# Mutating a minibinder against a DUF1934 protein

The starting design is a 77-residue minibinder that lays its three strands against a DUF1934 domain-containing protein from Bacillaceae. Every structure and binding outcome here is a computer prediction, not a measurement.

Target: MRKHVEGEKIPINISFRSEIHHEGEKEVISFQTEGHYYIKGNQMFIVFTEEQPSVGTVNVIYKLSDQEAWVSRAGAIKMRQTYRLGEQTAGIYENELGTFQLTIETNKMTLMKDDINKRGSFQMEYELTVHGQSAGTYFITLHYEEVSSI

Starting design: MKRYERILEFELENSSEDGPVYIDLNYFDGGKDVIVEIISRKDDRTVAFFRVTEENEEEAVEAIKEVIEEFEEEEKQ

Structure prediction before any mutation:
């Protein structure tokens, strides 16, 4: 079993799924993409891009640790959100329609790394409020699998 | 070899010297990727972070300065 060196670029394939429950309705958003990750201390940085057909490229970074996640989106969509297990946090989402203040309550968060099989997953469940109004319950799953070395 | 890294450090350090944040530079992939974290001095929590490369350095530095300015204005209120 090979442990990764801090700061090493590790290419991965990513499967992302977001399930949203709001007012009795369910919406699922999912995609697969390529990216990479870095390890520094107890933190994992997952880096990838999203291509959205009508708006363009969005650069995404997840910073993950045991009970905290930080997500940054830059490009066609601007988003900065912190998720802390058991805490209420604030976020910002900006698109062509405006800037929205978010309140986030994170109820579940799990990061599982399987270095033997060179894959892992990050999962979280949170409640989202926008300007004091509930915007639903979100179930996020990000699976990654390391790409063979060249 | 990593000329832009030194310019980035100089620019960002001067932007945050006496403000409510400090900046942590994370050099990855042999220095080809820099992830810049903006951290609140009040509680040591991340305010924002950005990926900086040779291709986007100028644009990234401007975006970082804007976030710092926005955070400083919020702290005054």
């Amino acid at each position: 079993m090979r442990k990764h060196v801090e700061g090493e670029k590790i290419p991965i394939n990513i499967s992302f799924r977001s399930e949203i429950h709001h007012e009795g309705e369910k919406e699922v958003i999912s995609f697969q993409t390529e990216g990479h990750y870095y390890i520094k201390g107890n933190q994992m940085f997952i880096v990838f891009t999203e291509e959205q057909p009508s708006v363009g490229t969005v650069n995404v970074i997840y910073k993950l640790s045991d009970q905290e996640a930080w997500v940054s989106r830059a490009g066609a969509i601007k988003m900065r959100q912190t998720y802390r297990l058991g805490e209420q946090t604030a976020g910002i989402y900006e698109n062509e329609l405006g800037t929205f203040q978010l309140t986030i309550e994170t109820n579940k968060m799990t990061l599982m790394k399987d270095d033997i099989n060179k894959r892992g997953s990050f999962q979280m469940e949170y409640e989202l409020t926008v300007h004091g109004q509930s915007a639903g319950t979100y179930f996020i799953t990000l699976h990654y699998e390391e790409v063979s070395s060249i | 070899m990593k000329r832009y890294e030194r310019i980035l450090e100089f620019e960002l350090e001067n932007s945050s010297e006496d403000g409510p944040v400090y900046i942590d530079l994370n050099y990855f992939d042999g220095g080809k990727d820099v992830i810049v974290e903006i951290i609140s001095r009040k509680d040591d929590r991340t305010v924002a972070f950005f990926r900086v490369t040779e291709e986007n350095e100028e644009e990234a530095v401007e975006a970082i300065k804007e976030v710092i300015e926005e955070f400083e204005e919020e702290e005054k209120q």

Binder F28 and I35 rest on target Y38 and F45, while binder F49 sits against target I61 and W70. Around these hydrophobic contacts, binder N26 hydrogen-bonds to target K40, and binder E37 forms a salt bridge with target K63.

Each variant mutates the best binder so far, the incumbent, and is compared with it.

## F49->L

Binder F49, on strand 3, touches target I61, K63, W70 and S72, with a backbone hydrogen bond to S72. What happens with leucine?

Result: Predicted binding is improved, and L49 is kept. It loses target S72 but retains the other three contacts, so a smaller hydrophobic side chain may fit this patch more comfortably.

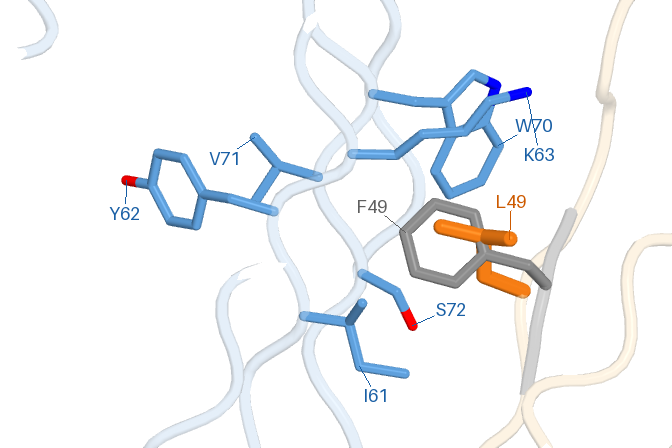
F49->L, with the old side chain gray, the new one orange, and target residues including I61, K63, W70 and S72 blue. Each close-up shows one of several predicted models, with close polar atoms joined by dashes; some don't hold up in repeat predictions, and the text doesn't count them.

## Y22->E + N26->T + R45->E

Binder Y22 has no steady partner, N26 hydrogen-bonds to target K40, and binder R45 lies against target R84, another positive charge. How does this trio fare?

Result: It comes out ahead in the prediction and becomes the incumbent. Binder E45 forms a salt bridge with target R84, T26 keeps its bond and adds target Y38, and E22 grazes target M1. The binder shifts, pairing its L25 backbone with target K3 and V5. Turning repulsion into attraction plausibly helps, though no mutation is isolated.

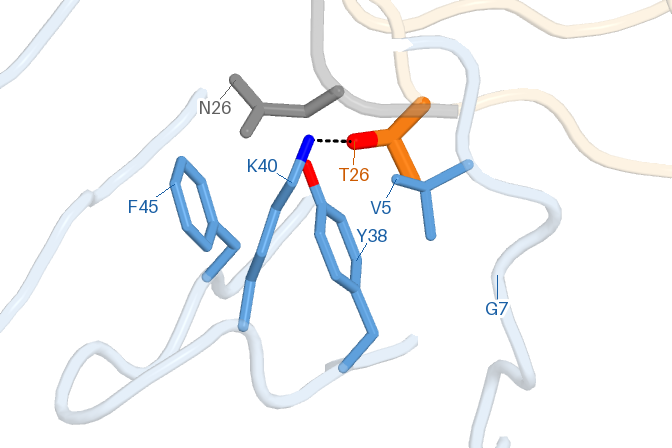
N26->T beside target Y38, K40 and F45.

## L25->Q + D33->N + R51->K

Besides that backbone pairing, binder L25 leans on target H4. Binder D33 skims target K9 and H36, and R51 rests on target V47 and N59. What do these swaps do?

Result: They are predicted to weaken binding greatly and are dropped. Binder Q25 keeps only the bond to target V5, N33 stays peripheral, and K51 loses both of arginine's contacts. Lost packing may be responsible.

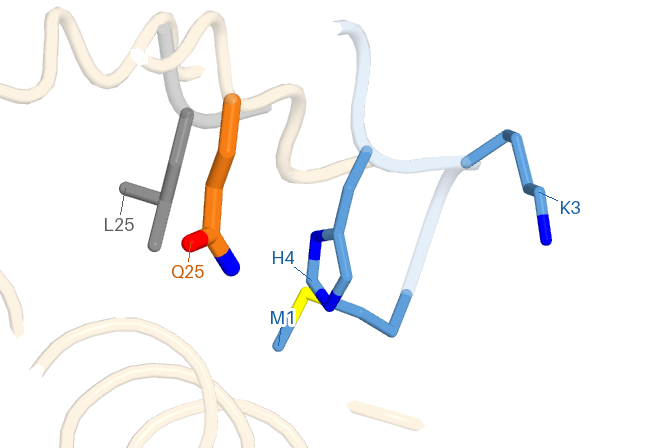
L25->Q near target M1, K3 and H4.

## E45->L

Binder E45 pairs with target R84 but also lies near the negative target E68. How does an uncharged side chain compare?

Result: Predicted binding is reduced, so E45 stays. Leucine hardly reaches target R84, and the binder shifts. The salt bridge appears to be worth more than the nearby repulsion costs.

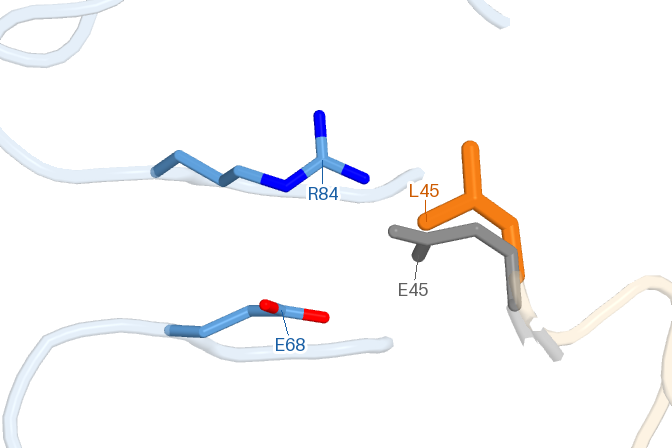
E45->L with target E68 and R84.

## L12->E + D24->E + E37->M

Binder L12 brushes target R2. Binder D24 touches target K3 and pairs with target K40, while E37 pairs with target K63. What follows from rearranging the acids?

Result: The variant falls far behind in the prediction and is discarded. No reliable bound arrangement emerges. Methionine cannot form the salt bridge to target K63, which is one possible cause.

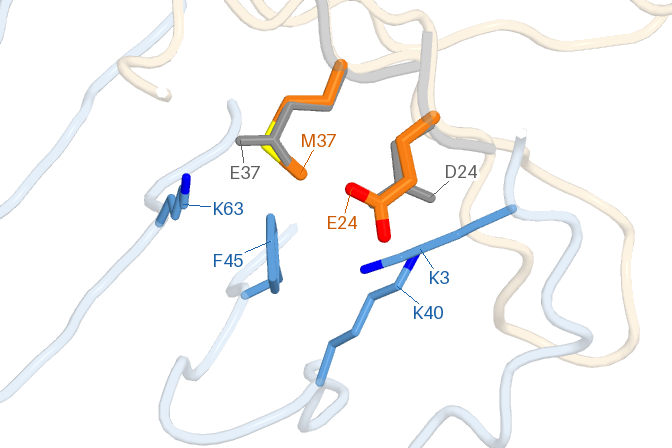
E37->M and D24->E laid onto the incumbent's pose, near target K3, K40, F45 and K63.

## D29->N + R51->A

Binder D29 forms a salt bridge with target K9, and R51 lies on target V47 and N59. What if both charges go?

Result: This is predicted to strengthen binding, and both mutations carry forward. Binder N29 touches target K9 and pairs backbones with target G7, while A51 still reaches target V47. The binder shifts, losing its L25 pairing and linking its E9 to target K3. Less bulk at 51 may let it settle, though either mutation could be responsible.

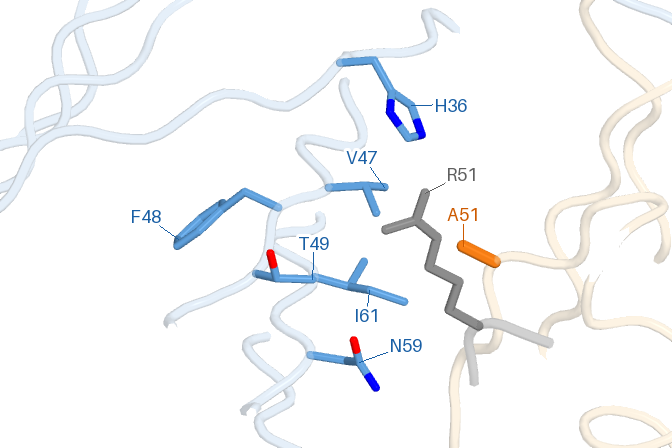
R51->A near target V47, N59 and I61.

## E11->K + D43->T + T46->Q

Binder E11 and D43 make no lasting contact, while T46 hydrogen-bonds to target K63 and meets target W70 through packing and a backbone bond. Do these mutations matter?

Result: Predicted binding is essentially unchanged, and the incumbent stands. Binder Q46 loses the backbone bond but keeps both partners, apparently doing much the same job.

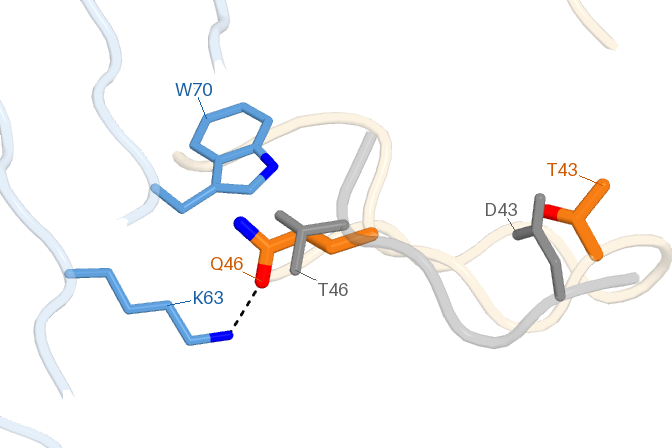
T46->Q and D43->T, with target K63 and W70.

## E11->K

Binder E11, on helix 1, has no steady target partner. What does reversing its charge alone do?

Result: The mutation is predicted to be tolerated, without gain, and is not adopted. Lysine finds no partner either.

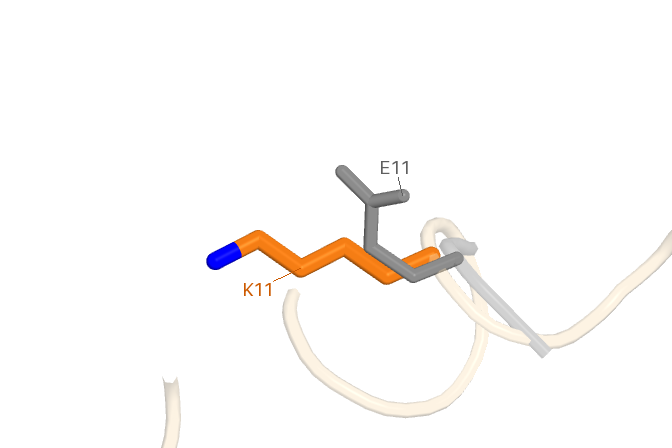
E11->K, with no target residue close enough to draw.

## V67->F

Binder V67, on helix 2, only just reaches target R80. What does a larger side chain bring?

Result: The prediction is about level, so V67 remains. Phenylalanine does lie against target R80, but this extra contact seems to count for little.

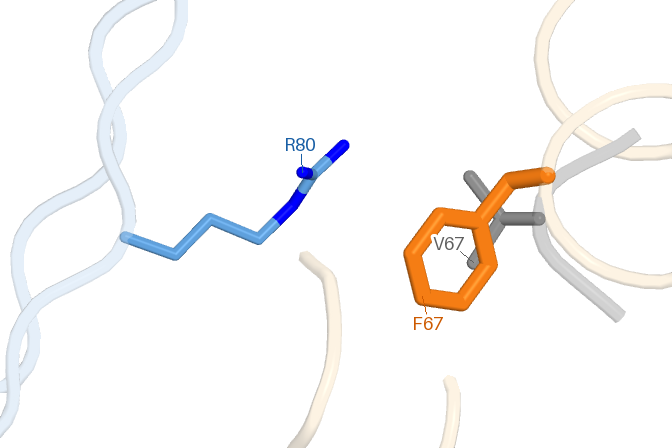
V67->F beside target R80.

## E9->A + G19->K + T46->Q

Binder E9 touches target M1 and pairs with target K3, G19 has no stable contact, and T46 engages target K63 and W70. Where does this combination land?

Result: It is predicted to be advantageous and becomes the incumbent. Binder A9 and K19 have no steady partners, and Q46 retains both of threonine's. Elsewhere, binder Y27 gains target K3, F28 gains target K40, and binder V47 makes a backbone hydrogen bond to target R80. Since T46->Q also appeared in a neutral variant, the benefit may be indirect, and its source is unclear.

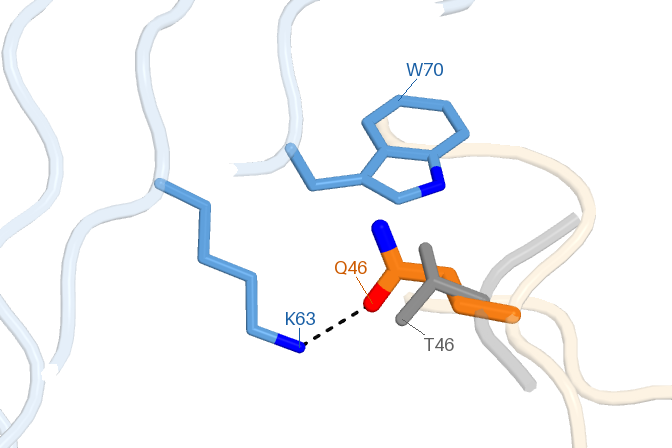
T46->Q beside target K63 and W70.

## E37->F + F50->M + A51->Y

Binder E37 touches target F45 and pairs with target K63. Binder F50 grazes target I61, and A51 meets target V47. How are aromatic rings at 37 and 51 received?

Result: The set is predicted to be severely damaging and is rejected. With no dependable pose, the lost salt bridge and crowding at 51 are only suspects.

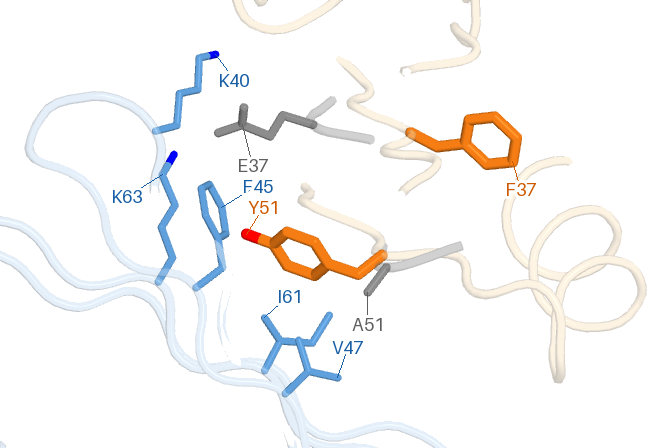
A51->Y and E37->F laid onto the incumbent's pose, near target F45, V47, I61 and K63.

## R6->E + E57->A

Binder R6 and E57 sit on the helices, neither in steady contact with the target. Does their charge count?

Result: Predicted binding stays about the same, and neither mutation is kept. The new residues also lack contacts, which probably explains it.

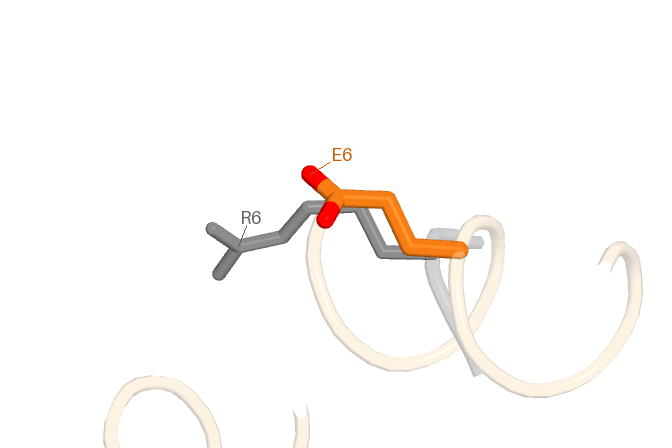
R6->E, with no target residue near enough to show.

## I39->Y

Binder I39, on strand 2, makes no consistent contact. What changes with a longer side chain bearing a hydroxyl?

Result: The variant roughly ties in the prediction, leaving the incumbent in place. Binder Y39 hydrogen-bonds to target K63, while F28 loses target K40. The two effects may cancel.

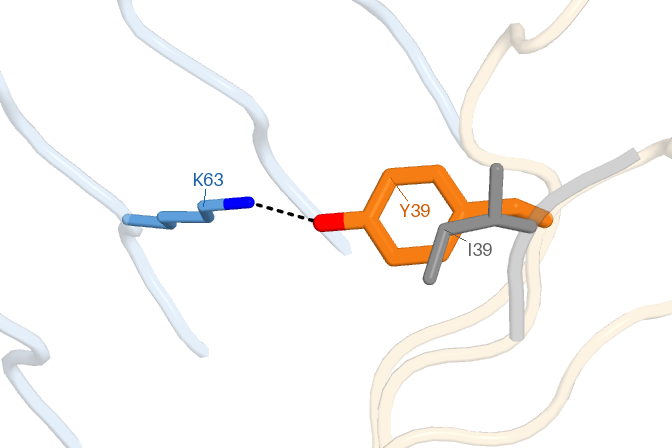
I39->Y beside target K63.

## A48->G

Binder A48, on strand 3, lightly touches target W70 and R80. What does removing its methyl group do?

Result: It is predicted to impair binding, so alanine stays. The contacts are unchanged and offer no explanation, though glycine's flexibility may loosen the strand.

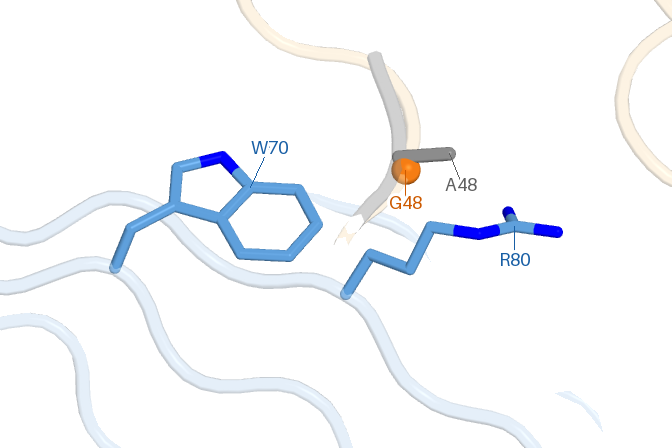
A48->G near target W70 and R80.

## N29->S + E37->K + Q46->S

Binder N29 meets target G7 and K9. Binder E37 and Q46 both bond to target K63, and touch target F45 and W70 respectively. How do two serines and a lysine compare?

Result: Predicted binding is sharply reduced, and the variant is set aside. It cannot be placed with confidence, perhaps because binder K37 would repel target K63.

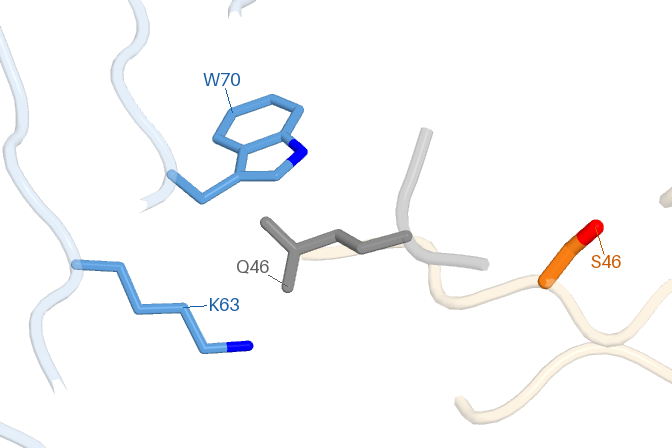
Q46->S laid onto the incumbent's pose, with target K63 and W70.

## L12->I + D33->V + A51->L

Binder L12 has no steady partner, and A51 touches target V47. Binder D33 now pairs with target K9 and hydrogen-bonds to target Y38. What do branched hydrophobic residues do here?

Result: They come out far behind in the prediction and are not kept. No convincing complex forms. Valine cannot make aspartate's polar bonds, and leucine may crowd position 51.

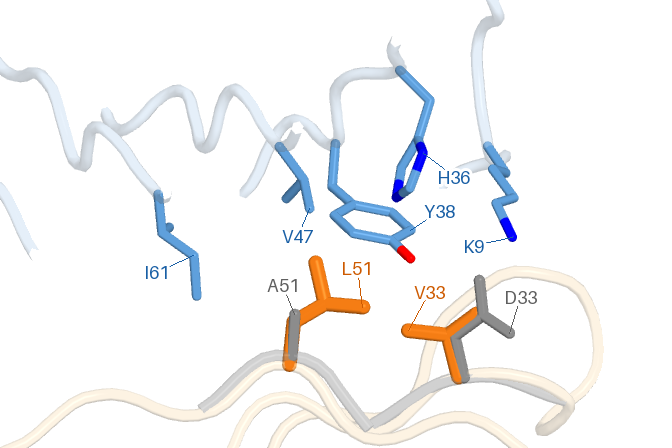
A51->L and D33->V laid onto the incumbent's pose, near target K9, Y38 and V47.

## E11->Y + Q46->Y

Binder E11 still lacks a partner, while Q46 hydrogen-bonds to target K63 and leans on target W70. What about two tyrosines?

Result: The pair is predicted to weaken binding, and the incumbent holds. Binder Y11 finds no steady contact, Y46 keeps both partners, and F28 trades target I39 for target F45. These contacts do not clearly explain the decline.

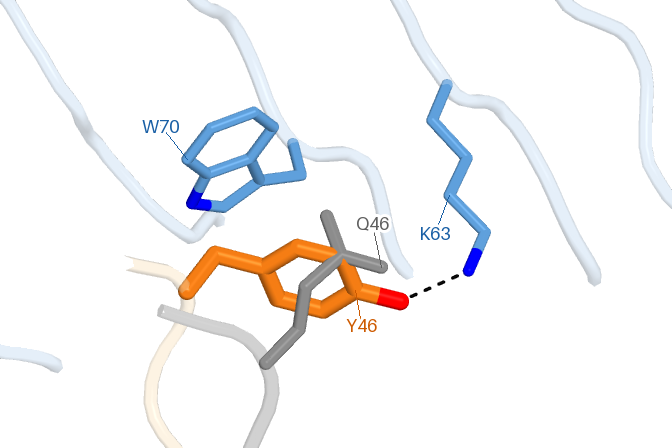
Q46->Y beside target K63 and W70.

## N29->E + G30->W + D33->Y

Binder N29 contacts target G7 and K9, G30 skims target V5, and D33 bonds to target K9 and Y38. How does this region respond to larger residues?

Result: The mutations are predicted to impair binding heavily and are dropped. No trustworthy pose remains. Replacing glycine may strain the loop, and tyrosine cannot supply aspartate's salt bridge.

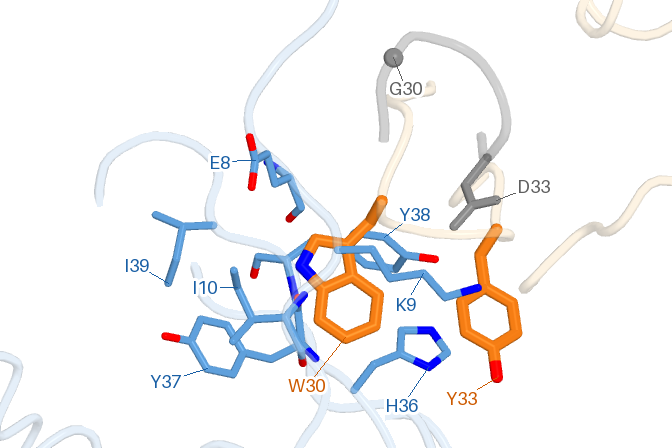
D33->Y and G30->W laid onto the incumbent's pose, near target E8, K9, H36 and Y38.

## The final design and what the target wants

The overall best design carries E9->A + G19->K + Y22->E + N26->T + D29->N + R45->E + T46->Q + F49->L + R51->A, and comes out far ahead of the start in the prediction.

Final design: MKRYERILAFELENSSEDKPVEIDLTYFNGGKDVIVEIISRKDDEQVALFAVTEENEEEAVEAIKEVIEEFEEEEKQ

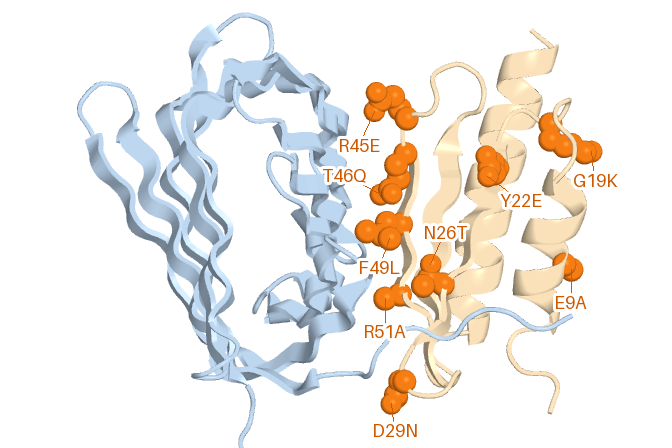
The final complex, with the target pale blue, the binder pale orange and the mutated side chains as orange spheres.

The predictions favor a hydrophobic center of moderate bulk. Binder F28, I35 and L49 together cover target Y38, F45, I61 and W70, with leucine preferred over phenylalanine at 49. Alanine suffices at binder 51, facing target V47. Alongside, binder Y27 and N29 pair backbones with target E6 and G7.

Around that center, the predictions favor acids facing positive charges: binder D33 with target K9, E37 with target K63, and E45 with target R84. Only E45 is tested alone, but every variant replacing D33 or E37 falls far behind. Polar binder T26 and Q46 add hydrogen bonds to target K40 and K63.

The predictions argue against removing those acids or placing glycine at binder 48 and, less certainly, against bulky residues at 30, 46 and 51. Mutations confined to the binder's helices make little predicted difference.